Nanobody recognition of the pilus assembly protein PilZ

Target, bacterial pilus assembly protein PilZ: MLQTLLSSLRVDASNDRQETKRRYPRRYVDRCVAVVHGRTFPVENWSLGGLLLQADDRLFGNEQDLGITIKFKLRNNILDINHSATVVRKSNGKVALRLEPLSQTTGHQFQQVIDDSVAEEFAVSQA

Starting nanobody, numbered sequentially along the chain, as is the target: DVQLQASGGGSVQAGGSLRLSCVASQNIFSIMAMGWYRQVPGSQRERVALILGGYISYAGSVEGRFTISRDNAKNSIYLQMNNLKPEDSAVYYCRAFRGRWYWGQGTQVTVSS

All structures and binding effects were predicted from computer models, and none was measured.

1. Predicted binding after F29Y/Y55R/S57A was far worse than that of the parent sequence, the best design so far. Binder Tyr55, in CDR2, had lain against Gln104, Gly107 and His108 of a target helix, while binder Phe29 and Ser57 made only glancing contacts. Exchanging the ring for a flexible, charged arginine may have cost that packing, but the candidate could not be placed reliably and its edits were dropped.

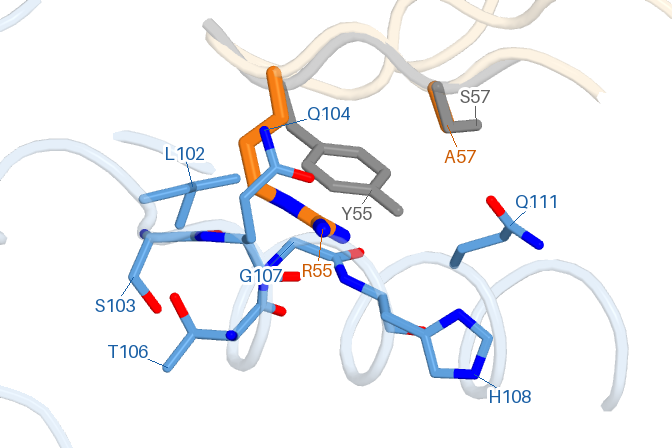
Y55R/S57A laid onto the parent's pose near target Gln104, Gly107, His108 and Gln111, with old side chains gray, new ones orange and target residues blue. These views use one predicted model apiece and draw its polar contacts as dashes; some don't hold up in repeat predictions, and the text doesn't count them.

2. Modelled binding of the target deteriorated sharply after G99L/W101N. In the parent's CDR3, Gly99 had grazed target Arg27 and Glu121, and Trp101 had covered target Ile114 and Val118. A small amide offers less nonpolar surface than an indole, which may have mattered in this setting, although no dependable pose emerged to show it. The parent sequence was kept.

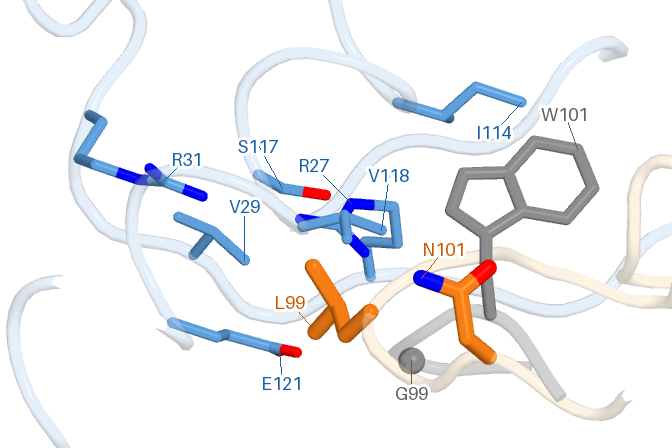
G99L/W101N laid onto the parent's pose near target Arg27, Ile114, Val118 and Glu121.

3. Checked in silico, I31T/G53A looked like a large downgrade and was discarded. Binder Ile31 had only brushed target Pro25, and binder Gly53 target Tyr24 and Leu48. These light contacts did not explain the loss, and the new binding mode was uncertain. Glycine may have been needed for close approach or for the shape of CDR2.

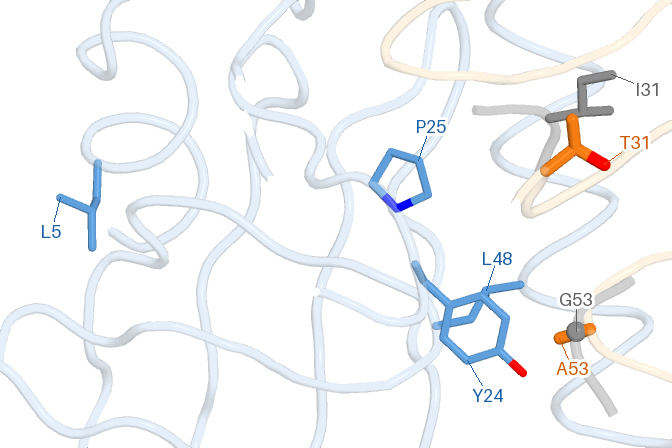
I31T/G53A beside target Tyr24, Pro25 and Leu48.

4. Carrying L52W/Y55S/R95N, the binder formed a much weaker predicted interaction than the parent sequence, which was retained. Leu52 of CDR2 had nestled against target Leu48, Phe110 and Gln111, a largely nonpolar site that tryptophan could overfill. Serine also removed the binder's Tyr55 ring, and asparagine the charge of its Arg95, at the edge of target Val118. Without a trustworthy pose, these effects could not be separated.

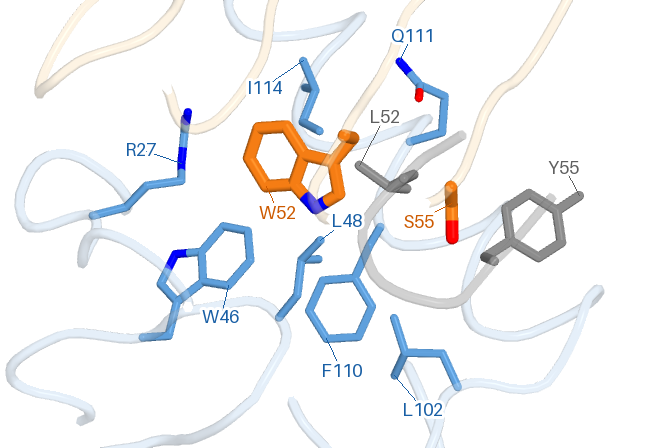
L52W/Y55S with target Leu48, Phe110, Gln111 and Ile114.

5. Binding after I31M/I51E/I56T was predicted to be worse than that of the parent sequence, so the edits were set aside. Binder Ile31 and Ile56 had skimmed target Pro25 and Gln104, respectively, and binder Ile51 had no steady partner. The candidate's placement was unresolved. Position 51 usually faces a nanobody's core, where a charge could disturb the support for CDR2.

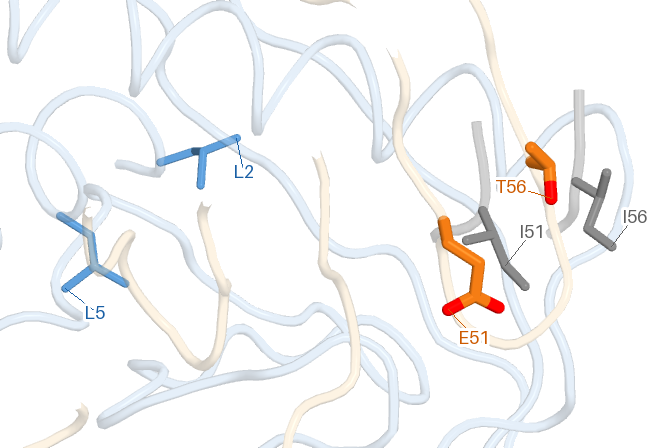
I51E/I56T near target Leu2 and Leu5.

6. Computed binding deteriorated greatly after I51V/G53T, and the parent sequence stood. Valine was a conservative replacement at a binder position with no lasting target contact. Threonine, however, put a branched side chain where binder Gly53 had just reached target Tyr24 and Leu48. Crowding there was plausible, but the model gave no firm pose to confirm it.

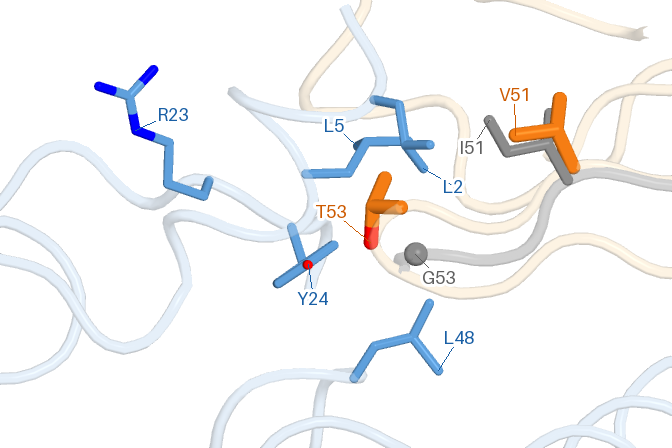
I51V/G53T laid onto the parent's pose near target Tyr24 and Leu48.

7. In silico, S30Q/L50N/G53E appeared to be a severe downgrade and was rejected. Binder Leu50 had rested on target Gln111, while binder Ser30 lay at the fringe of target Pro25. The edits made position 50 polar and placed a carboxylate at position 53, formerly beside target Leu48. Both could be costly to shield from water, though the complex was too uncertain to tell.

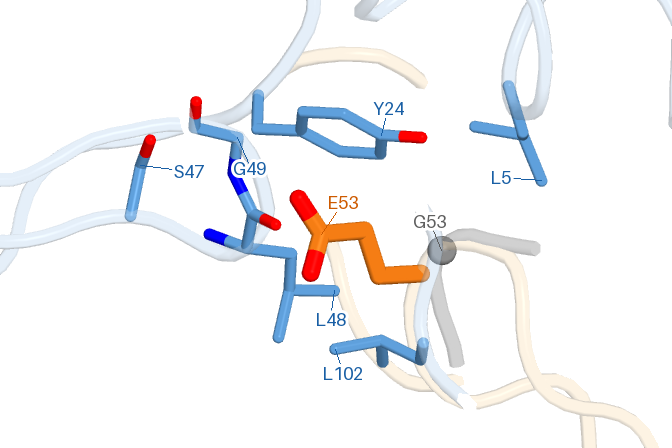
G53E laid onto the parent's pose near target Tyr24, Leu48 and Leu102.

8. With L52G/Y55F, the binder's modelled interaction was far weaker than that of the parent sequence, and neither edit was kept. Glycine removed the binder side chain that had met target Leu48, Phe110 and Gln111, whereas phenylalanine took only a hydroxyl from binder Tyr55. Lost nonpolar packing at position 52 seemed the likelier cause, but no convincing pose was found.

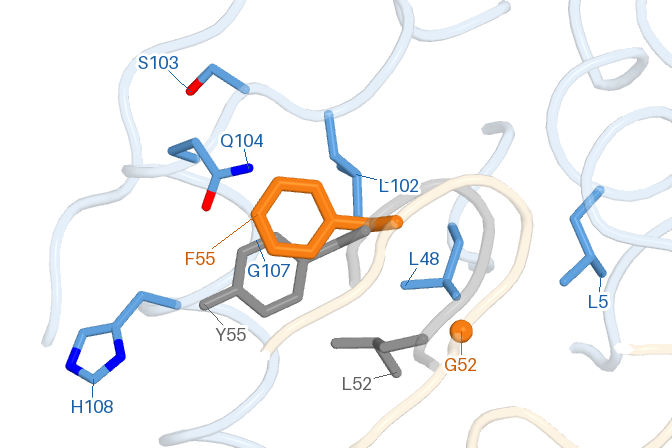
L52G/Y55F laid onto the parent's pose near target Leu48, Gln104, Gly107 and His108.

9. Expected binding after I51S/G53P fell below that of the parent sequence, which remained in place. Neither binder residue had packed closely on the target, Gly53 merely skirting target Tyr24 and Leu48, and the candidate had no well-defined pose. Proline restricts the backbone and serine supplies little core packing, so a distorted CDR2 was one possibility.

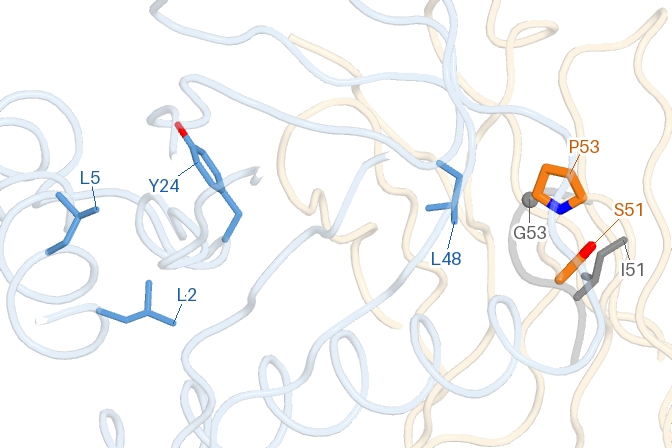
I51S/G53P near target Leu5, Tyr24 and Leu48.

10. Predicted binding of the target deteriorated after S30T/F97L, and the pair was dropped. Binder Ser30 had been marginal to target Pro25, but Phe97 of CDR3 had packed against both target Arg27 and Ile114. Leucine stays hydrophobic yet lacks the flat face that suits an arginine neighbour. That explanation remained tentative because the candidate's position was unclear.

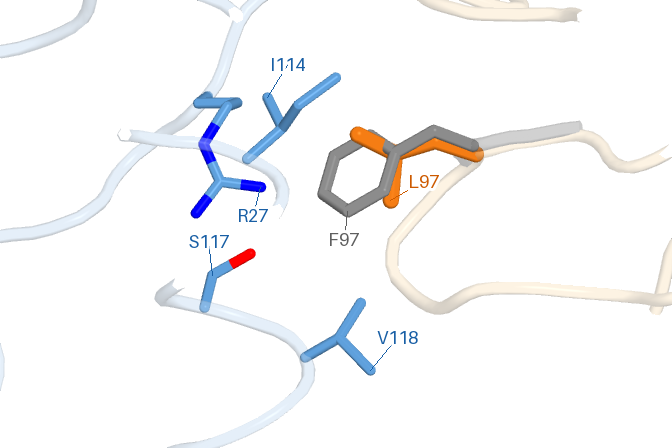
F97L laid onto the parent's pose near target Arg27 and Ile114.

11. Assessed computationally, M32R/Y55I/R100I looked like a major downgrade and was not pursued. Met32 of CDR1 had fitted among target Pro25, Arg27, Trp46 and Leu48, a poor setting in principle for another positive charge. The binder also gave up its Tyr55 ring and Arg100, which had leaned on target Glu121. No credible pose showed which change mattered most.

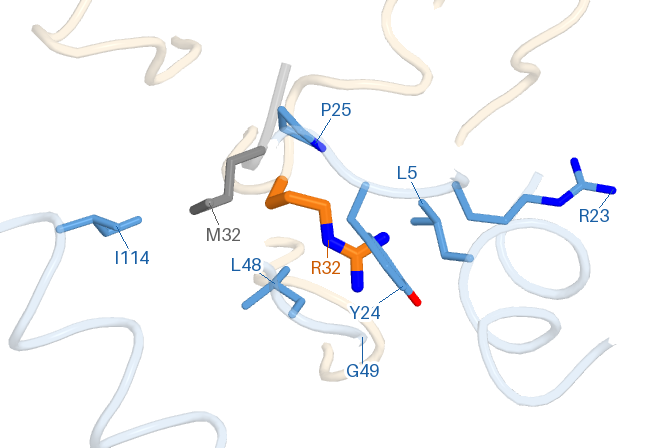
M32R laid onto the parent's pose near target Tyr24, Pro25 and Leu48.

12. Carrying L50Y/Y55F, the binder was predicted to interact more weakly than the parent sequence, which again stood. Binder Leu50 and Tyr55 had lain along the same target helix, on Gln111 and on Gln104, Gly107 and His108, respectively. A bulkier position 50 or the missing hydroxyl at 55 could have spoiled this fit; the modelled arrangement was too doubtful to distinguish them.

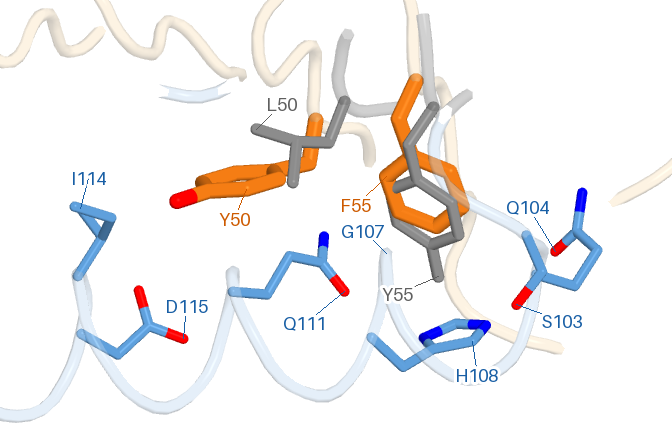
L50Y/Y55F beside target Gln104, Gly107, His108 and Gln111.

13. Modelled binding after I51F/F97G/G99A was far poorer than that of the parent sequence, and the edits were abandoned. Binder Ile51 and Gly99 had contributed little direct contact, whereas removing the binder's Phe97 ring took away its packing on target Arg27 and Ile114. This probably left a gap, although the candidate did not settle into a reliable pose.

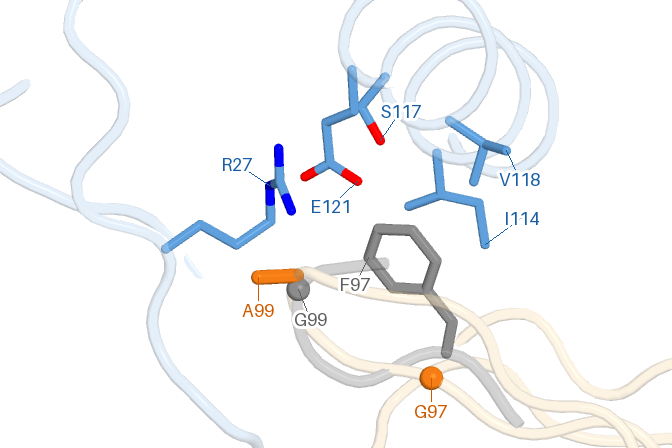
F97G/G99A laid onto the parent's pose near target Arg27, Ile114 and Glu121.

14. Computed binding deteriorated steeply after L52T/F97W, leaving the parent sequence unchanged. Threonine was shorter and more polar than the binder leucine that had met target Leu48 and Phe110. Tryptophan was larger than the binder phenylalanine against target Arg27 and Ile114. Both sites may demand a close match in shape, but no secure pose was available to check this.

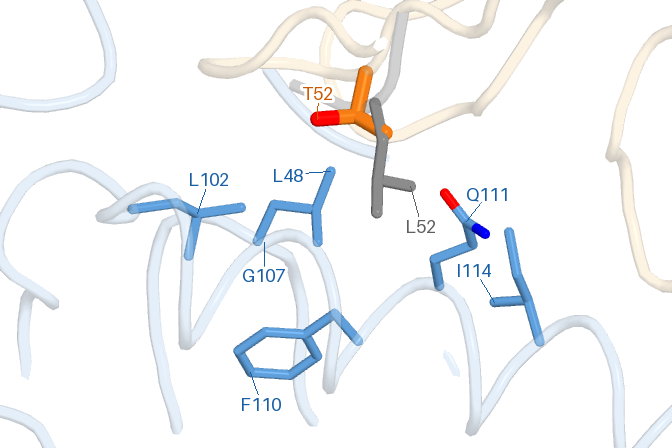
L52T laid onto the parent's pose near target Leu48, Phe110 and Gln111.

15. Checked in silico, F29S/G99L/W101N looked like an upgrade and became the parent sequence. The pose shifted. In CDR1, where Phe29 had loosely bordered target residues 22 to 25, Ser29 made a backbone hydrogen bond with target Arg23. Binder Leu99 made another with target Arg27, and binder Asn101 traded the tryptophan's packing on target Ile114 and Val118 for packing and a hydrogen bond with target Glu121. Binder Met32, Gln44 and Leu52 gained contact with target Tyr24, Phe122 and Leu102, respectively. Candidate 2 had differed only in retaining Phe29, so F29S made the difference in this background, perhaps by letting CDR1 settle against the target loop.

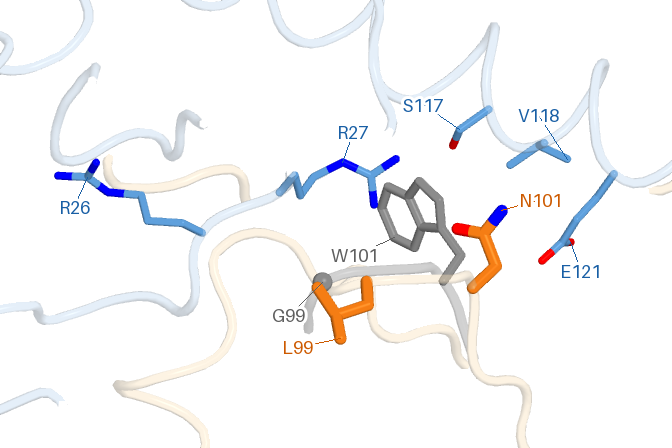
G99L/W101N near target Arg27, Val118 and Glu121, with the earlier binder laid onto the candidate's pose.

16. With Q26L/R98K, the binder formed a weaker predicted interaction than the new parent sequence, which was kept. Binder position 26 had no steady target contact before or after. In CDR3, Lys98 preserved the arginine's packing on target Pro25 and backbone hydrogen bond with target Arg27. It also packed on target Asp16 and hydrogen-bonded to its backbone, while binder Leu99 reached target Asn15 and Asp16, and binder Tyr102 hydrogen-bonded to that aspartate. These added contacts did not account for the decline.

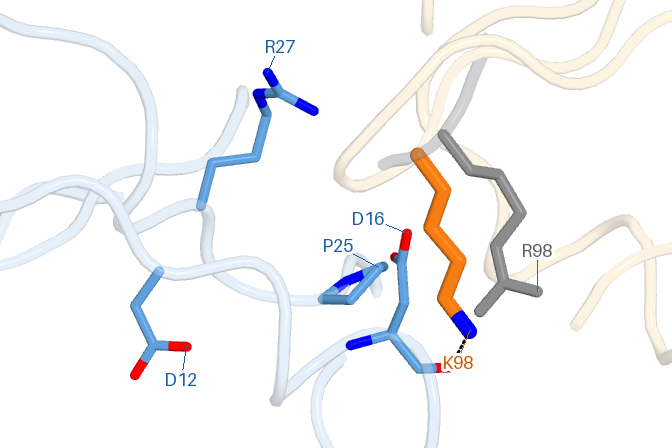
R98K with target Asp16, Pro25 and Arg27.

17. Predicted binding after R98W/L99N was better than that of the parent sequence, and both edits were carried forward. Binder Trp98 kept the packing on target Pro25 and the backbone hydrogen bond with target Arg27. Binder Asn99 lost the leucine's backbone bond to that arginine and only skimmed the target loop, but binder Asn101 gained a hydrogen bond to it, and binder Phe97 reached target Trp46. An indole suits a proline ring, and removing a positive charge near an arginine-rich loop may have helped, though neither edit was tested alone.

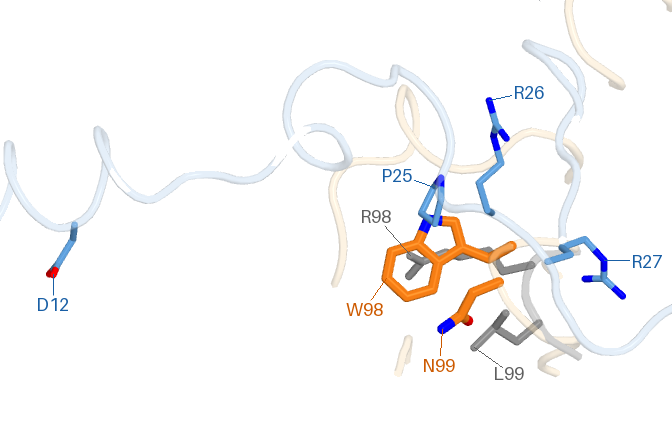
R98W/L99N beside target Pro25, Arg26 and Arg27.

18. Modelled binding deteriorated markedly after S29I/I31Y, and the pair was discarded. Binder Ile29 lost the serine's backbone hydrogen bond with target Arg23. Binder Tyr31 packed on target Arg23 and Pro25, where isoleucine had only grazed target Tyr24, and the pose moved. CDR3 gained contacts with target Asp115 and the backbone of target Pro25, but binder Met32 lost target Tyr24, Arg27 and Trp46. The added bulk in CDR1 may have levered the methionine out of its site.

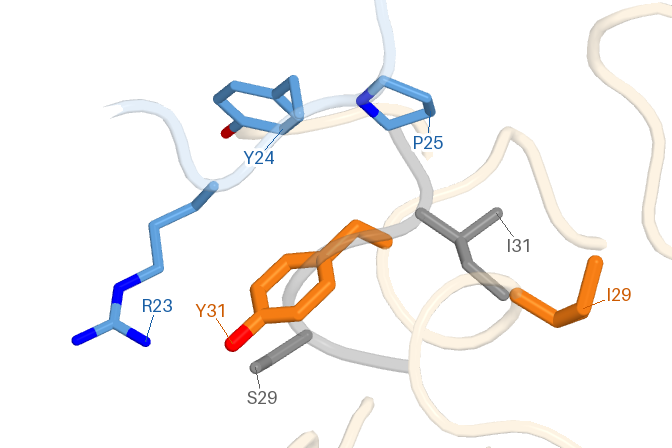
S29I/I31Y with target Arg23, Tyr24 and Pro25.

19. In silico, G54D/N99L appeared to be a downgrade and was not adopted. Binder position 54 made no steady target contact as either residue. Binder Leu99 packed on target Pro25, firmer contact than the asparagine had made, but the hydrogen bond between binder Asn101 and target Arg27 disappeared. Having arrived with Asn99, that bond may have depended on it, although an effect of aspartate on CDR2 could not be excluded.

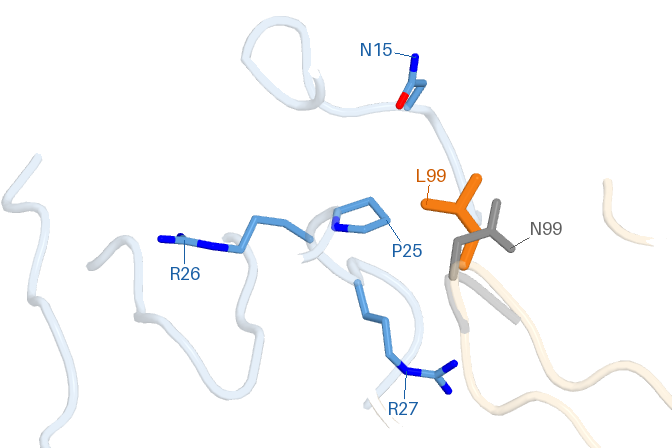
N99L near target Pro25, Arg26 and Arg27.

The best design overall was candidate 17, which differed from the start by F29S/R98W/G99N/W101N. Its predicted binding was far better than the starting nanobody's, and its interface was modelled with moderate confidence.

Final sequence: DVQLQASGGGSVQAGGSLRLSCVASQNISSIMAMGWYRQVPGSQRERVALILGGYISYAGSVEGRFTISRDNAKNSIYLQMNNLKPEDSAVYYCRAFWNRNYWGQGTQVTVSS

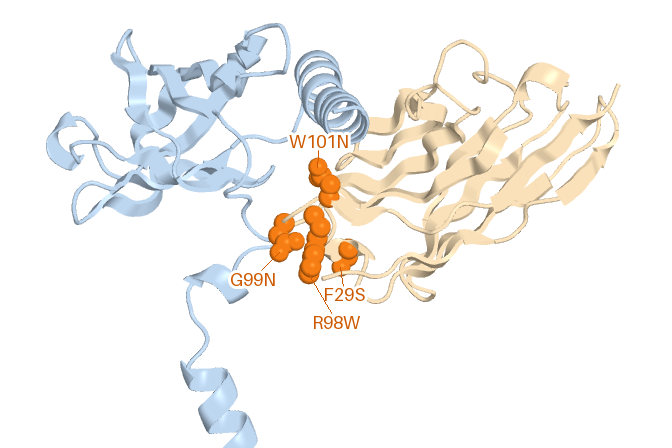
The final complex, with the target pale blue, the binder pale orange and side chains that differ from the start as orange spheres.

The predictions favored a binder with a closely fitted nonpolar centre. Binder Met32 lay among target Tyr24, Arg27, Trp46, Ser47 and Leu48; binder Leu52 against target Leu48, Leu102, Phe110 and Ile114; and binder Phe97 against target Arg27, Trp46 and Ile114. Binder Leu50 and Tyr55 lined the target helix from Gln104 to Ile114. Flexible or medium-sized aliphatic side chains thus appeared to suit positions 32, 50 and 52, and the original aromatic rings positions 55 and 97.

Around this centre, the models favored backbone hydrogen bonds to the target loop, from a small Ser29 to target Arg23 and from an aromatic Trp98 to target Arg27. Small amides suited binder positions 99 and 101 in this setting, with Asn101 hydrogen-bonding to target Arg27, Ser117 and Glu121. Binder Arg47 and Arg95 supplied positive partners for target Asp115 and Glu121, and framework Tyr37 and Trp103 covered target Val118.

The predictions argued against bulk at binder position 29, any side chain at Gly53, replacement of Ile31 or Ile51, and resizing or charging the nonpolar centre. Because edits always came in groups, these were cautions more than rules for single residues. Added contacts alone did not ensure better predicted binding, particularly when they came at the expense of the packing around binder Met32.